User: A proline near the end of this target, a DUF1801 domain-containing protein from Gammaproteobacteria, nestles between an antibody Fv's heavy and light chains. Here are the sequences.

Target: MESIIKDYPINAKLYLQKLDQWITQLCEQHNLGPIEQSVKWGEASFSVKTGSPIRMDWKAKAPEYVSLFFNCQAKLVDTFRELYGDQLSLVGNRELALPLDQPIPEEAVKHCLLLALTYKKVKHLPLLGA

Starting Fv: VH: DVQLQESGPSLVKPSQTLSLTCSVTGDSLTLLTSSWIRKFPGNRLEYMGYVVLERLIRYNPSLKSRISITRDTSKNQYYLDLNSVTTEDTATYYCANGGLVYWGQGTLVTVSA VL: DIVLTQSPATLSVTPGNSVSLSCRASQSIGNNLHWYQQKSHESPRLLIKYASELDSGIPSRFRGRGRGTRFRLSINSVETEDFGMYFCQQYKRGLVTFGGGTKLEIK

The predicted pose of the binder on its target:
């Protein structure tokens, strides 16, 4: 990840690094992994056997946000909207947008990340077991 | 498969704290939402609240000043404390996991002098 | 608060006949409505998720439909094992609520 964000604004880099750290911590705490990191469509991508891929990026066309991206065919963003639609900016069927001028809602975002990281284990449950 | 079992007293006096334990066996407790539900006489169900992760907790607002839900993942258990009970708290209490998919057998708690 | 109203409160039926149970939400909940069965001396059992998706192992005689504020559970050719309580349930904005239930009993 560090190489692809090298030229990003410092606040965007800090947000992306924090999200990376949270994915790593959740996987360690819950024995998920190993984490496979890659780059897909220019975006950092995080995959584990038990889950659905998580991508993250900052885009110059929308410089005020860092975004998380999820599989649009999964029930992830729809579930996040039901759980946290009054706290999180959820766009379409695949994007969670995080404003750079506000603290990240840590507990809500960590829960969304966990749902993605465990998706294959929970996809049969209402609201993914939340 | 996940199995849940409630334990605790069947009789509690008014003004005391009702304390229940849910013991989880089978699959991991830590990945799923851990919740408490109660069924009143007359078959009305009330969702009491949940805990997920270490500190993501949500309570039914009608109980918010009296309820505590906690868990101990090392024991694969989670707990309900309901303070200042009255006879209106007489119900069958269920623990549930996985978005209300896995349920315990239920335990009747009577609040009576 | 989202209120779920179930009707009728009690439904008497002869085995072999078909029935339909109603659940109405006080606000639109999309398809985020789930159905549970609770037989005597048993815990609730998930039947239908997201208004219309049968849970694994649920007989095809159960059918759910609806969206928004109006939902129905249908049981085609009721069997003796189907008698008991039926609850609708929703989860929106961090709170779970249940309907008041419909008791399905033998006529």

How is that proline held?

Reply: Target Pro126 lies against heavy Val101 and light Leu46, Lys49 and Tyr50. Numbering is sequential along each chain; residues marked heavy or light are the antibody's, and the rest are the target's. All structures and binding changes here are computed by a model that evaluates predicted interfaces, so nothing is measured.

User: What happens with heavy Thr33 to Ile, heavy Leu56 to His and light Glu53 to Tyr?

Reply: Heavy Thr33 hydrogen-bonds to Gly129 and touches Ala130, heavy Leu56 rests on His111, and light Glu53 pairs with Lys75. The variant is predicted to weaken binding. It has no reliable pose, so lost polar contacts are only a possible cause. The start remains the working design.

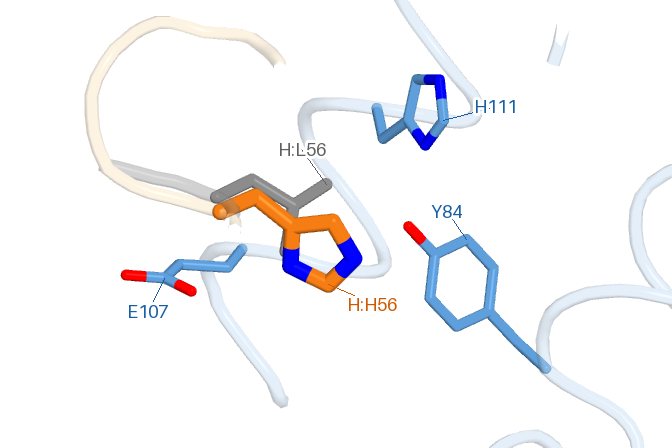
Heavy Leu56 to His near Tyr84, Glu107 and His111, with the old side chain gray, the new one orange and target residues blue. The close-ups each come from a single predicted structure, whose polar contacts are dashed; some don't hold up in repeat predictions, and the text doesn't count them.

User: And light Tyr50 to Phe alone?

Reply: The tyrosine lies against Lys75 and Pro126 and hydrogen-bonds to the Leu127 backbone. This mutation is predicted to be deleterious and is dropped. The pose is uncertain, but only the hydroxyl is removed, suggesting that its hydrogen bond matters.

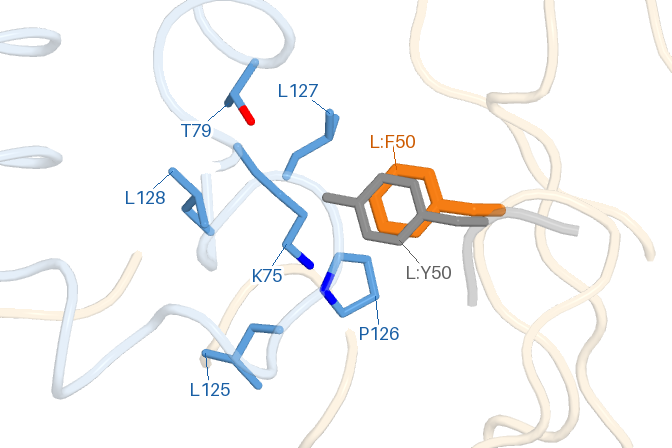
Light Tyr50 to Phe beside Lys75, Pro126 and Leu127.

User: What about heavy Leu31 to Val?

Reply: This CDR-H1 leucine contacts His30 and Thr118. Valine is predicted to strengthen binding and joins the working design. It settles on Leu114 and Leu115, while heavy Thr30 reaches His30 and light Gly94 gains a backbone hydrogen bond with Glu82. Although heavy Leu53 leaves Leu114, the shorter side chain may seat the loop better on this hydrophobic patch.

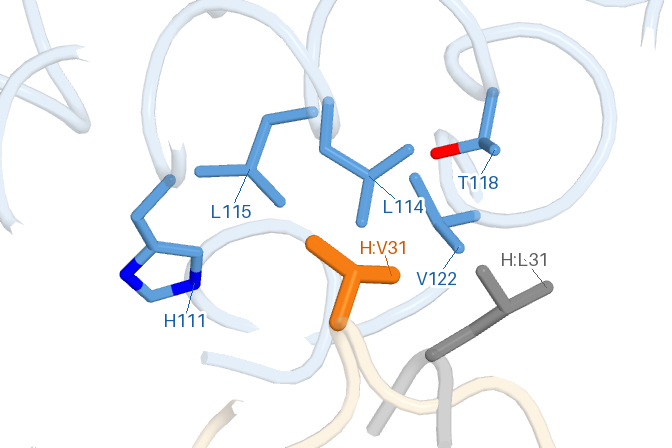
Heavy Leu31 to Val near Leu114, Leu115 and Thr118.

User: How do heavy Leu53 to Gln and heavy Leu56 to Tyr fare?

Reply: Both are in CDR-H2, the first against His111, the second now against Tyr84 and Glu107. The pair is predicted to weaken binding and is discarded. Glutamine adds a hydrogen bond to the His111 backbone and tyrosine one to Gln87, but light Gly94 loses its bond with Glu82. The new bonds may not repay the cost of shedding water from polar groups.

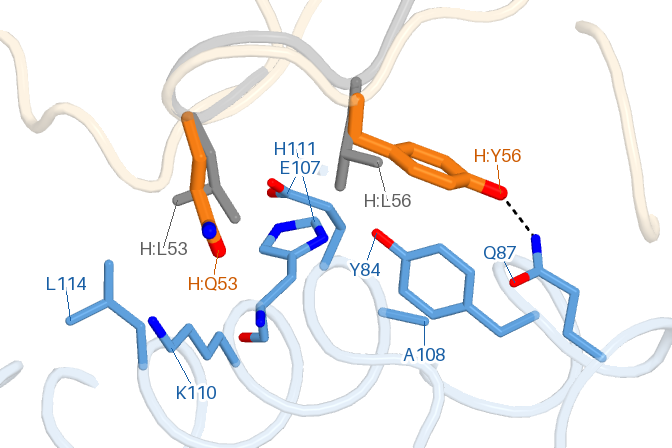
Heavy Leu53 to Gln and Leu56 to Tyr near Tyr84, Gln87, Glu107 and His111.

User: Suppose we combine heavy Gly98 to Arg, light Asn32 to Gln and light His34 to Arg?

Reply: These residues only graze the target: the glycine at Leu125 and Gly129, the asparagine at Glu82 and Leu127, the histidine at Pro126. The combination is predicted to be strongly deleterious and is rejected. Heavy Arg98 reaches Leu83 and Ala130, and light Gln32 meets Glu82, but the pose shifts and CDR-H1 contacts rearrange. The added bulk probably crowds the interface.

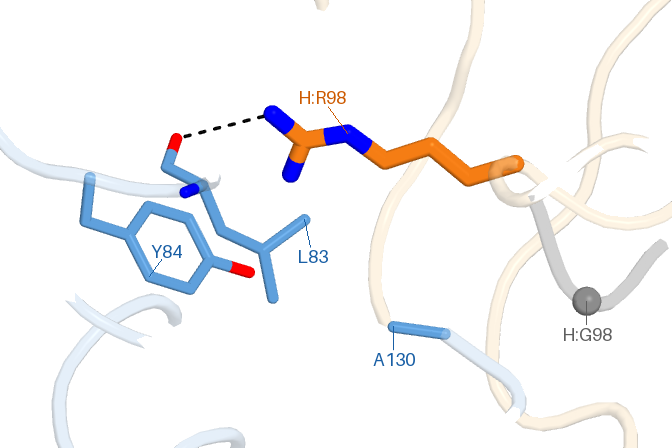
Heavy Gly98 to Arg near Leu83, Tyr84 and Ala130.

User: What of heavy Gly98 to Tyr, light Asn32 to Arg and light Gly94 to His?

Reply: The first two make those same glancing contacts, and light Gly94 bonds to Glu82 backbone to backbone. This variant is predicted to weaken binding sharply, so the working design stands. No dependable pose emerges; the glycine sites may lack room for rings.

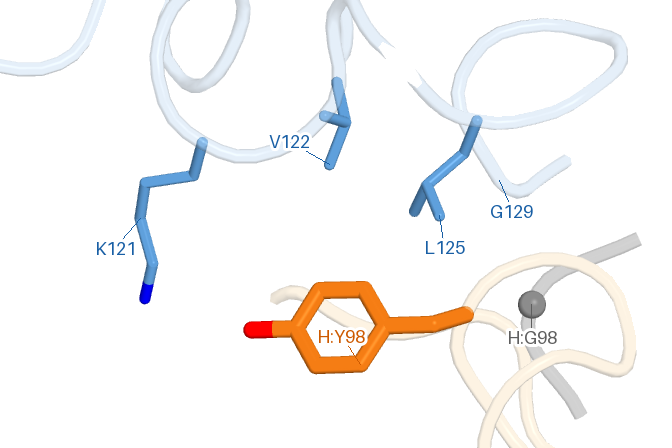
Heavy Gly98 to Tyr near Val122, Leu125 and Gly129.

User: And heavy Arg55 to Lys with light His34 to Leu and light Tyr50 to Phe?

Reply: The arginine brushes Glu107, the histidine brushes Pro126, and the tyrosine retains its Lys75, Pro126 and Leu127 contacts. Together the mutations are predicted to be deleterious, and none is kept. Lysine contacts Glu107 and both new light residues meet Pro126, but the Leu127 hydrogen bond vanishes, as do the light chain's backbone bonds to Glu82. Extra packing apparently cannot replace them.

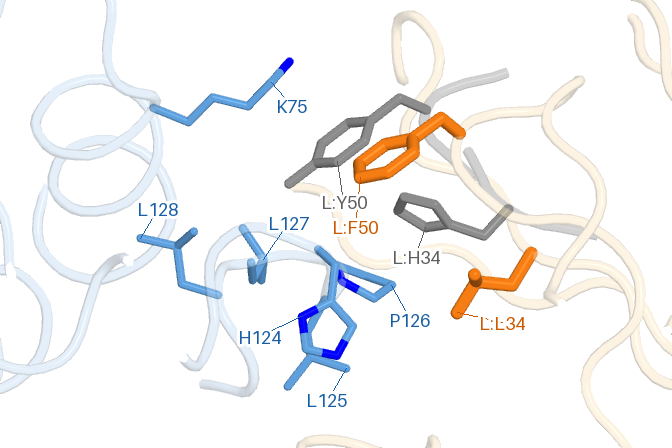
Light Tyr50 to Phe and His34 to Leu around Pro126 and Leu127.

User: What do heavy Leu32 to Glu, heavy Gly98 to His and light Tyr50 to Asp do?

Reply: Heavy Leu32 rests on Gly129, heavy Gly98 skims Leu125 and Gly129, and light Tyr50 holds Lys75, Pro126 and Leu127. The set is predicted to weaken binding greatly and is abandoned. Its pose is unresolved, though carboxylates plausibly suit this largely nonpolar tail poorly.

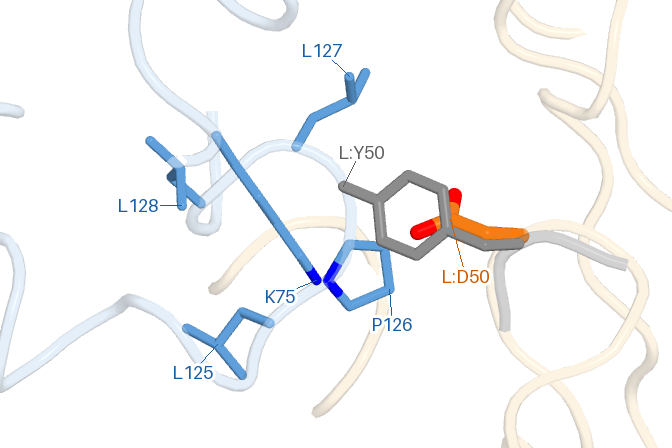
Light Tyr50 to Asp near Lys75, Pro126 and Leu127.

User: How about heavy Thr30 to Leu and heavy Arg55 to Gly?

Reply: The threonine touches His30, and the arginine just reaches Glu107. This pair is predicted to be beneficial and is carried forward. Neither replacement makes much contact, but heavy Asp27 gains a salt bridge with Lys121, heavy Leu29 meets target Leu32, and heavy Leu32 moves from Gly129 to Leu114. Heavy Val31 leaves Leu114, and heavy Thr33 loses its backbone bond with Gly129. The gain may come indirectly, from a repositioned CDR-H1.

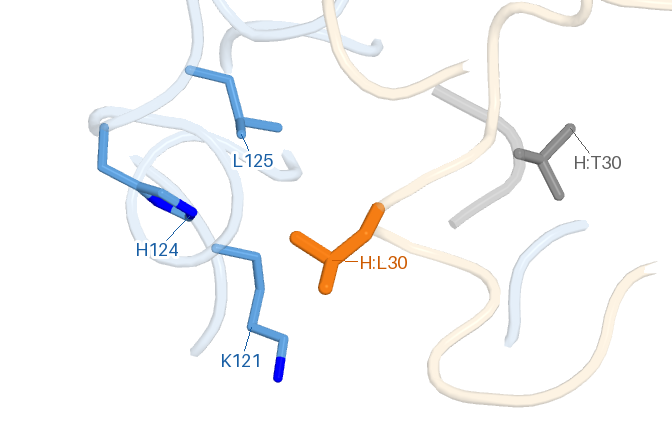
Heavy Thr30 to Leu near Lys121, His124 and Leu125.

User: What follows from heavy Glu54 to Phe with heavy Leu56 to Gly?

Reply: The glutamate has no stable contact, whereas the leucine lies against Tyr84, Glu107 and His111. The variant is predicted to weaken binding and is set aside. Phenylalanine reaches Leu26, Lys110 and His111, but glycine gives up nearly all the leucine's packing, and the Lys121 salt bridge breaks. Those losses could outweigh whatever the ring offers.

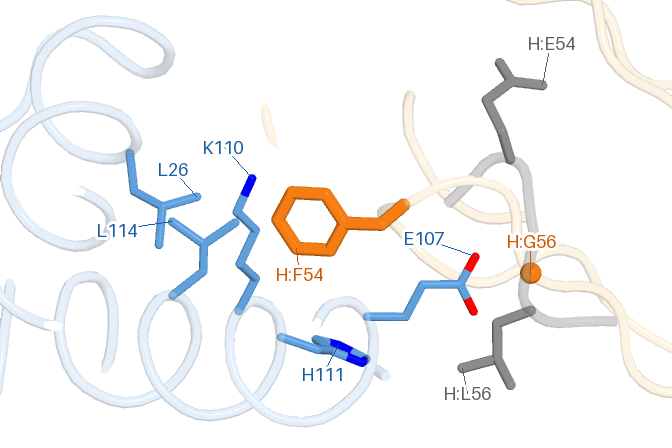
Heavy Glu54 to Phe and Leu56 to Gly near Leu26, Glu107, Lys110 and His111.

User: And heavy Glu54 to Phe with heavy Leu53 to Ile and light Lys92 to Arg?

Reply: Heavy Glu54 is again unengaged, heavy Leu53 contacts Lys110 and Leu114, and light Lys92 grazes Glu82. These mutations are predicted to strengthen binding, and all enter the working design. The ring lies among Leu26, Glu107, Lys110, His111 and Leu114, while the isoleucine and arginine make only faint contact. Phenylalanine is the likeliest contributor, with heavy Leu56 intact, though this variant cannot isolate it.

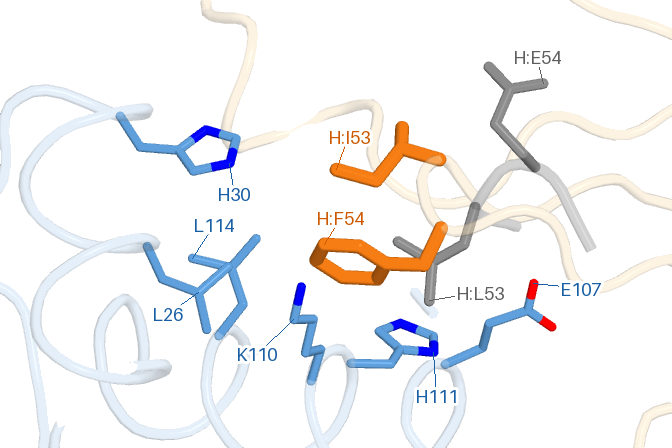
Heavy Glu54 to Phe and Leu53 to Ile near Leu26, Lys110, His111 and Leu114.

User: What about light Arg93 to Ser?

Reply: This CDR-L3 arginine bonds to Glu82 backbone to backbone. The mutation is predicted to be neutral and is not adopted. Serine is left with only marginal contact to Glu82, so neither that bond nor the positive charge seems essential.

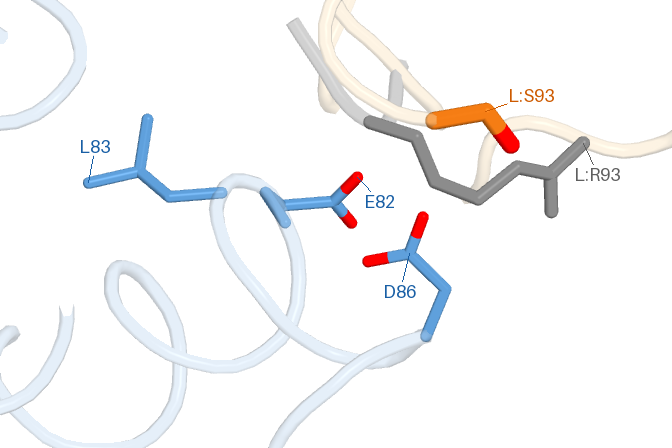
Light Arg93 to Ser near Glu82, Leu83 and Asp86.

User: And light Arg93 to Asn with heavy Ser34 to Leu?

Reply: The arginine has its Glu82 bond, and the serine makes no lasting target contact. The pair is predicted to be beneficial and becomes part of the working design. Asparagine keeps the bond and touches Asp86. Heavy Leu34 stays off the target, yet heavy Leu29 gains Leu114, heavy Leu30 gains Lys121 and heavy Leu32 gains His111. It may reshape CDR-H1, but the two mutations' shares are unknown.

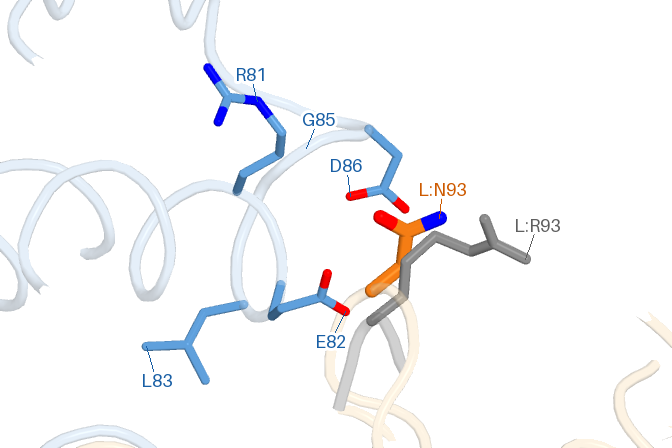
Light Arg93 to Asn near Glu82 and Asp86.

User: What if heavy Asn97 and light Asn32 both change to Leu?

Reply: Heavy Asn97 hydrogen-bonds to the Gly129 backbone, and light Asn32 to Glu82. The swap is predicted to weaken binding and is not kept. Heavy Leu97 loses touch with the target, light Leu32 merely rests against Glu82, and the Lys121 salt bridge goes. Leucine resembles asparagine in size but cannot make its side-chain hydrogen bonds, a likely cause.

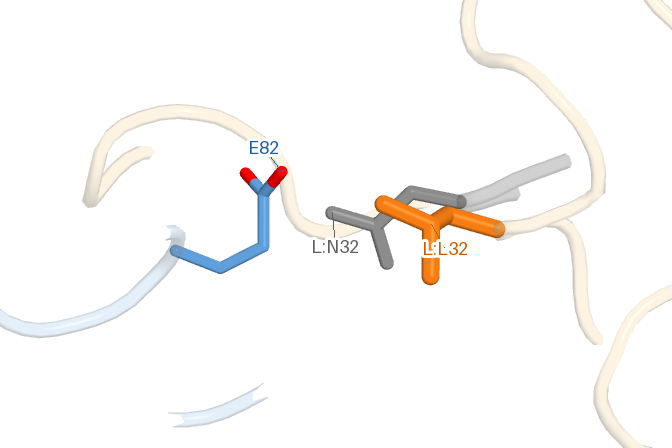
Light Asn32 to Leu beside Glu82.

User: How do heavy Asp27 to Glu, heavy Thr33 to Ile and heavy Gly99 to Arg fare?

Reply: The aspartate pairs with Lys121, the threonine now hydrogen-bonds to Ala130, and the glycine bonds to the Gly129 backbone. The variant is predicted to be highly deleterious and is discarded. Glutamate preserves the salt bridge, but isoleucine just lies against His111 and Ala130, and arginine along Pro126, Leu127, Gly129 and Ala130. Trading the tail's hydrogen bonds for bulk probably hurts.

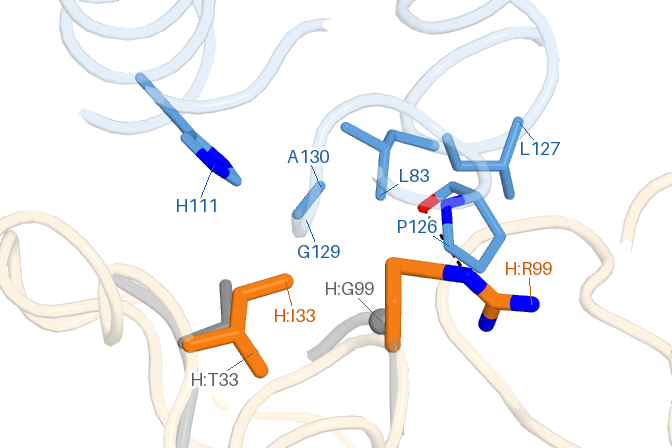
Heavy Gly99 to Arg and Thr33 to Ile near His111, Pro126, Gly129 and Ala130.

User: What about heavy Asp27 to Gly and heavy Leu29 to Arg?

Reply: Beside the aspartate's Lys121 salt bridge, the leucine contacts His30, Leu114, Thr118 and Lys121. These mutations are predicted to weaken binding severely, leaving the working design unchanged. The pose is unreliable, but replacing a negative charge with a positive one near Lys121 could cause repulsion.

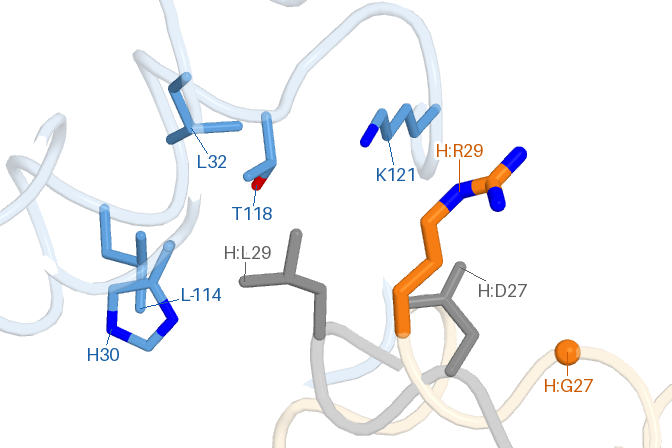
Heavy Asp27 to Gly and Leu29 to Arg near His30, Leu114, Thr118 and Lys121.

User: And heavy Phe54 to Glu alone?

Reply: The ring sits among Leu26, Glu107, Lys110, His111 and Leu114. Reverting it is predicted to be strongly deleterious, so phenylalanine stays. Glutamate touches Leu26 and hydrogen-bonds to His30 but leaves the other partners, and heavy Leu29 slips off His30, Leu114 and Thr118. This single mutation supports the ring as an anchor between the helices.

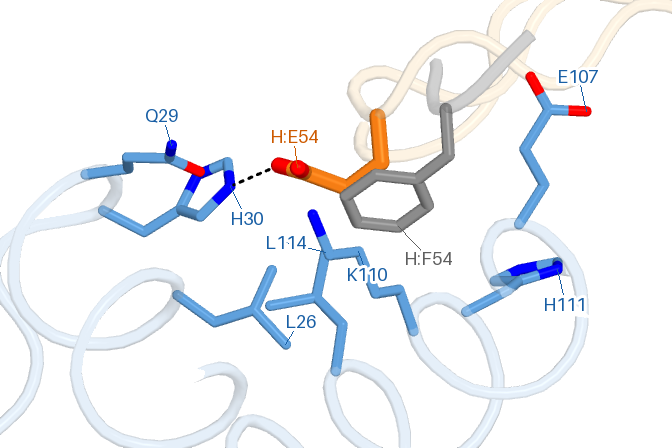
Heavy Phe54 to Glu near Leu26, His30, His111 and Leu114.

User: Which design comes out best, and what does this target want?

Reply: The best carries heavy Leu30, Val31, Leu34, Ile53, Phe54 and Gly55 with light Arg92 and Asn93. It is predicted to bind far more strongly than the start, with a confidently modelled interface.

Its sequence: VH: DVQLQESGPSLVKPSQTLSLTCSVTGDSLLVLTLSWIRKFPGNRLEYMGYVVIFGLIRYNPSLKSRISITRDTSKNQYYLDLNSVTTEDTATYYCANGGLVYWGQGTLVTVSA VL: DIVLTQSPATLSVTPGNSVSLSCRASQSIGNNLHWYQQKSHESPRLLIKYASELDSGIPSRFRGRGRGTRFRLSINSVETEDFGMYFCQQYRNGLVTFGGGTKLEIK

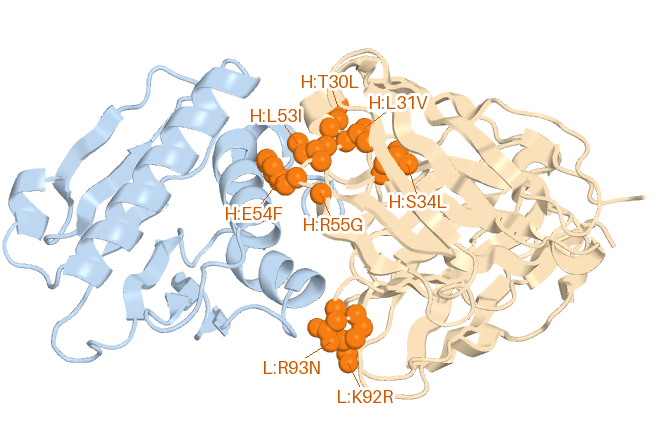
The final complex, with the target pale blue, the antibody pale orange and side chains that differ from the start as orange spheres.

The predictions favor nonpolar side chains against the helices: heavy Phe54 between Leu26, His111 and Leu114, heavy Leu29 and Leu32 around Leu114, and heavy Leu56 on Tyr84 and Glu107. Valine is preferred to leucine at heavy 31, and an acidic heavy 27 complements Lys121.

Along the tail, they favor packing around Pro126 and hydrogen bonds to the target's backbone from light Tyr50 and heavy Thr33, Asn97 and Gly99. Light Asn32 suits Glu82, while light 93 is more tolerant.

They disfavor losing the light Tyr50 hydroxyl or putting glutamate at heavy 54. Less certainly, since these mutations come only in combinations, they argue against enlarging heavy Gly98 or Gly99, placing arginine at heavy 29, and swapping hydrogen-bonding side chains for hydrophobic ones.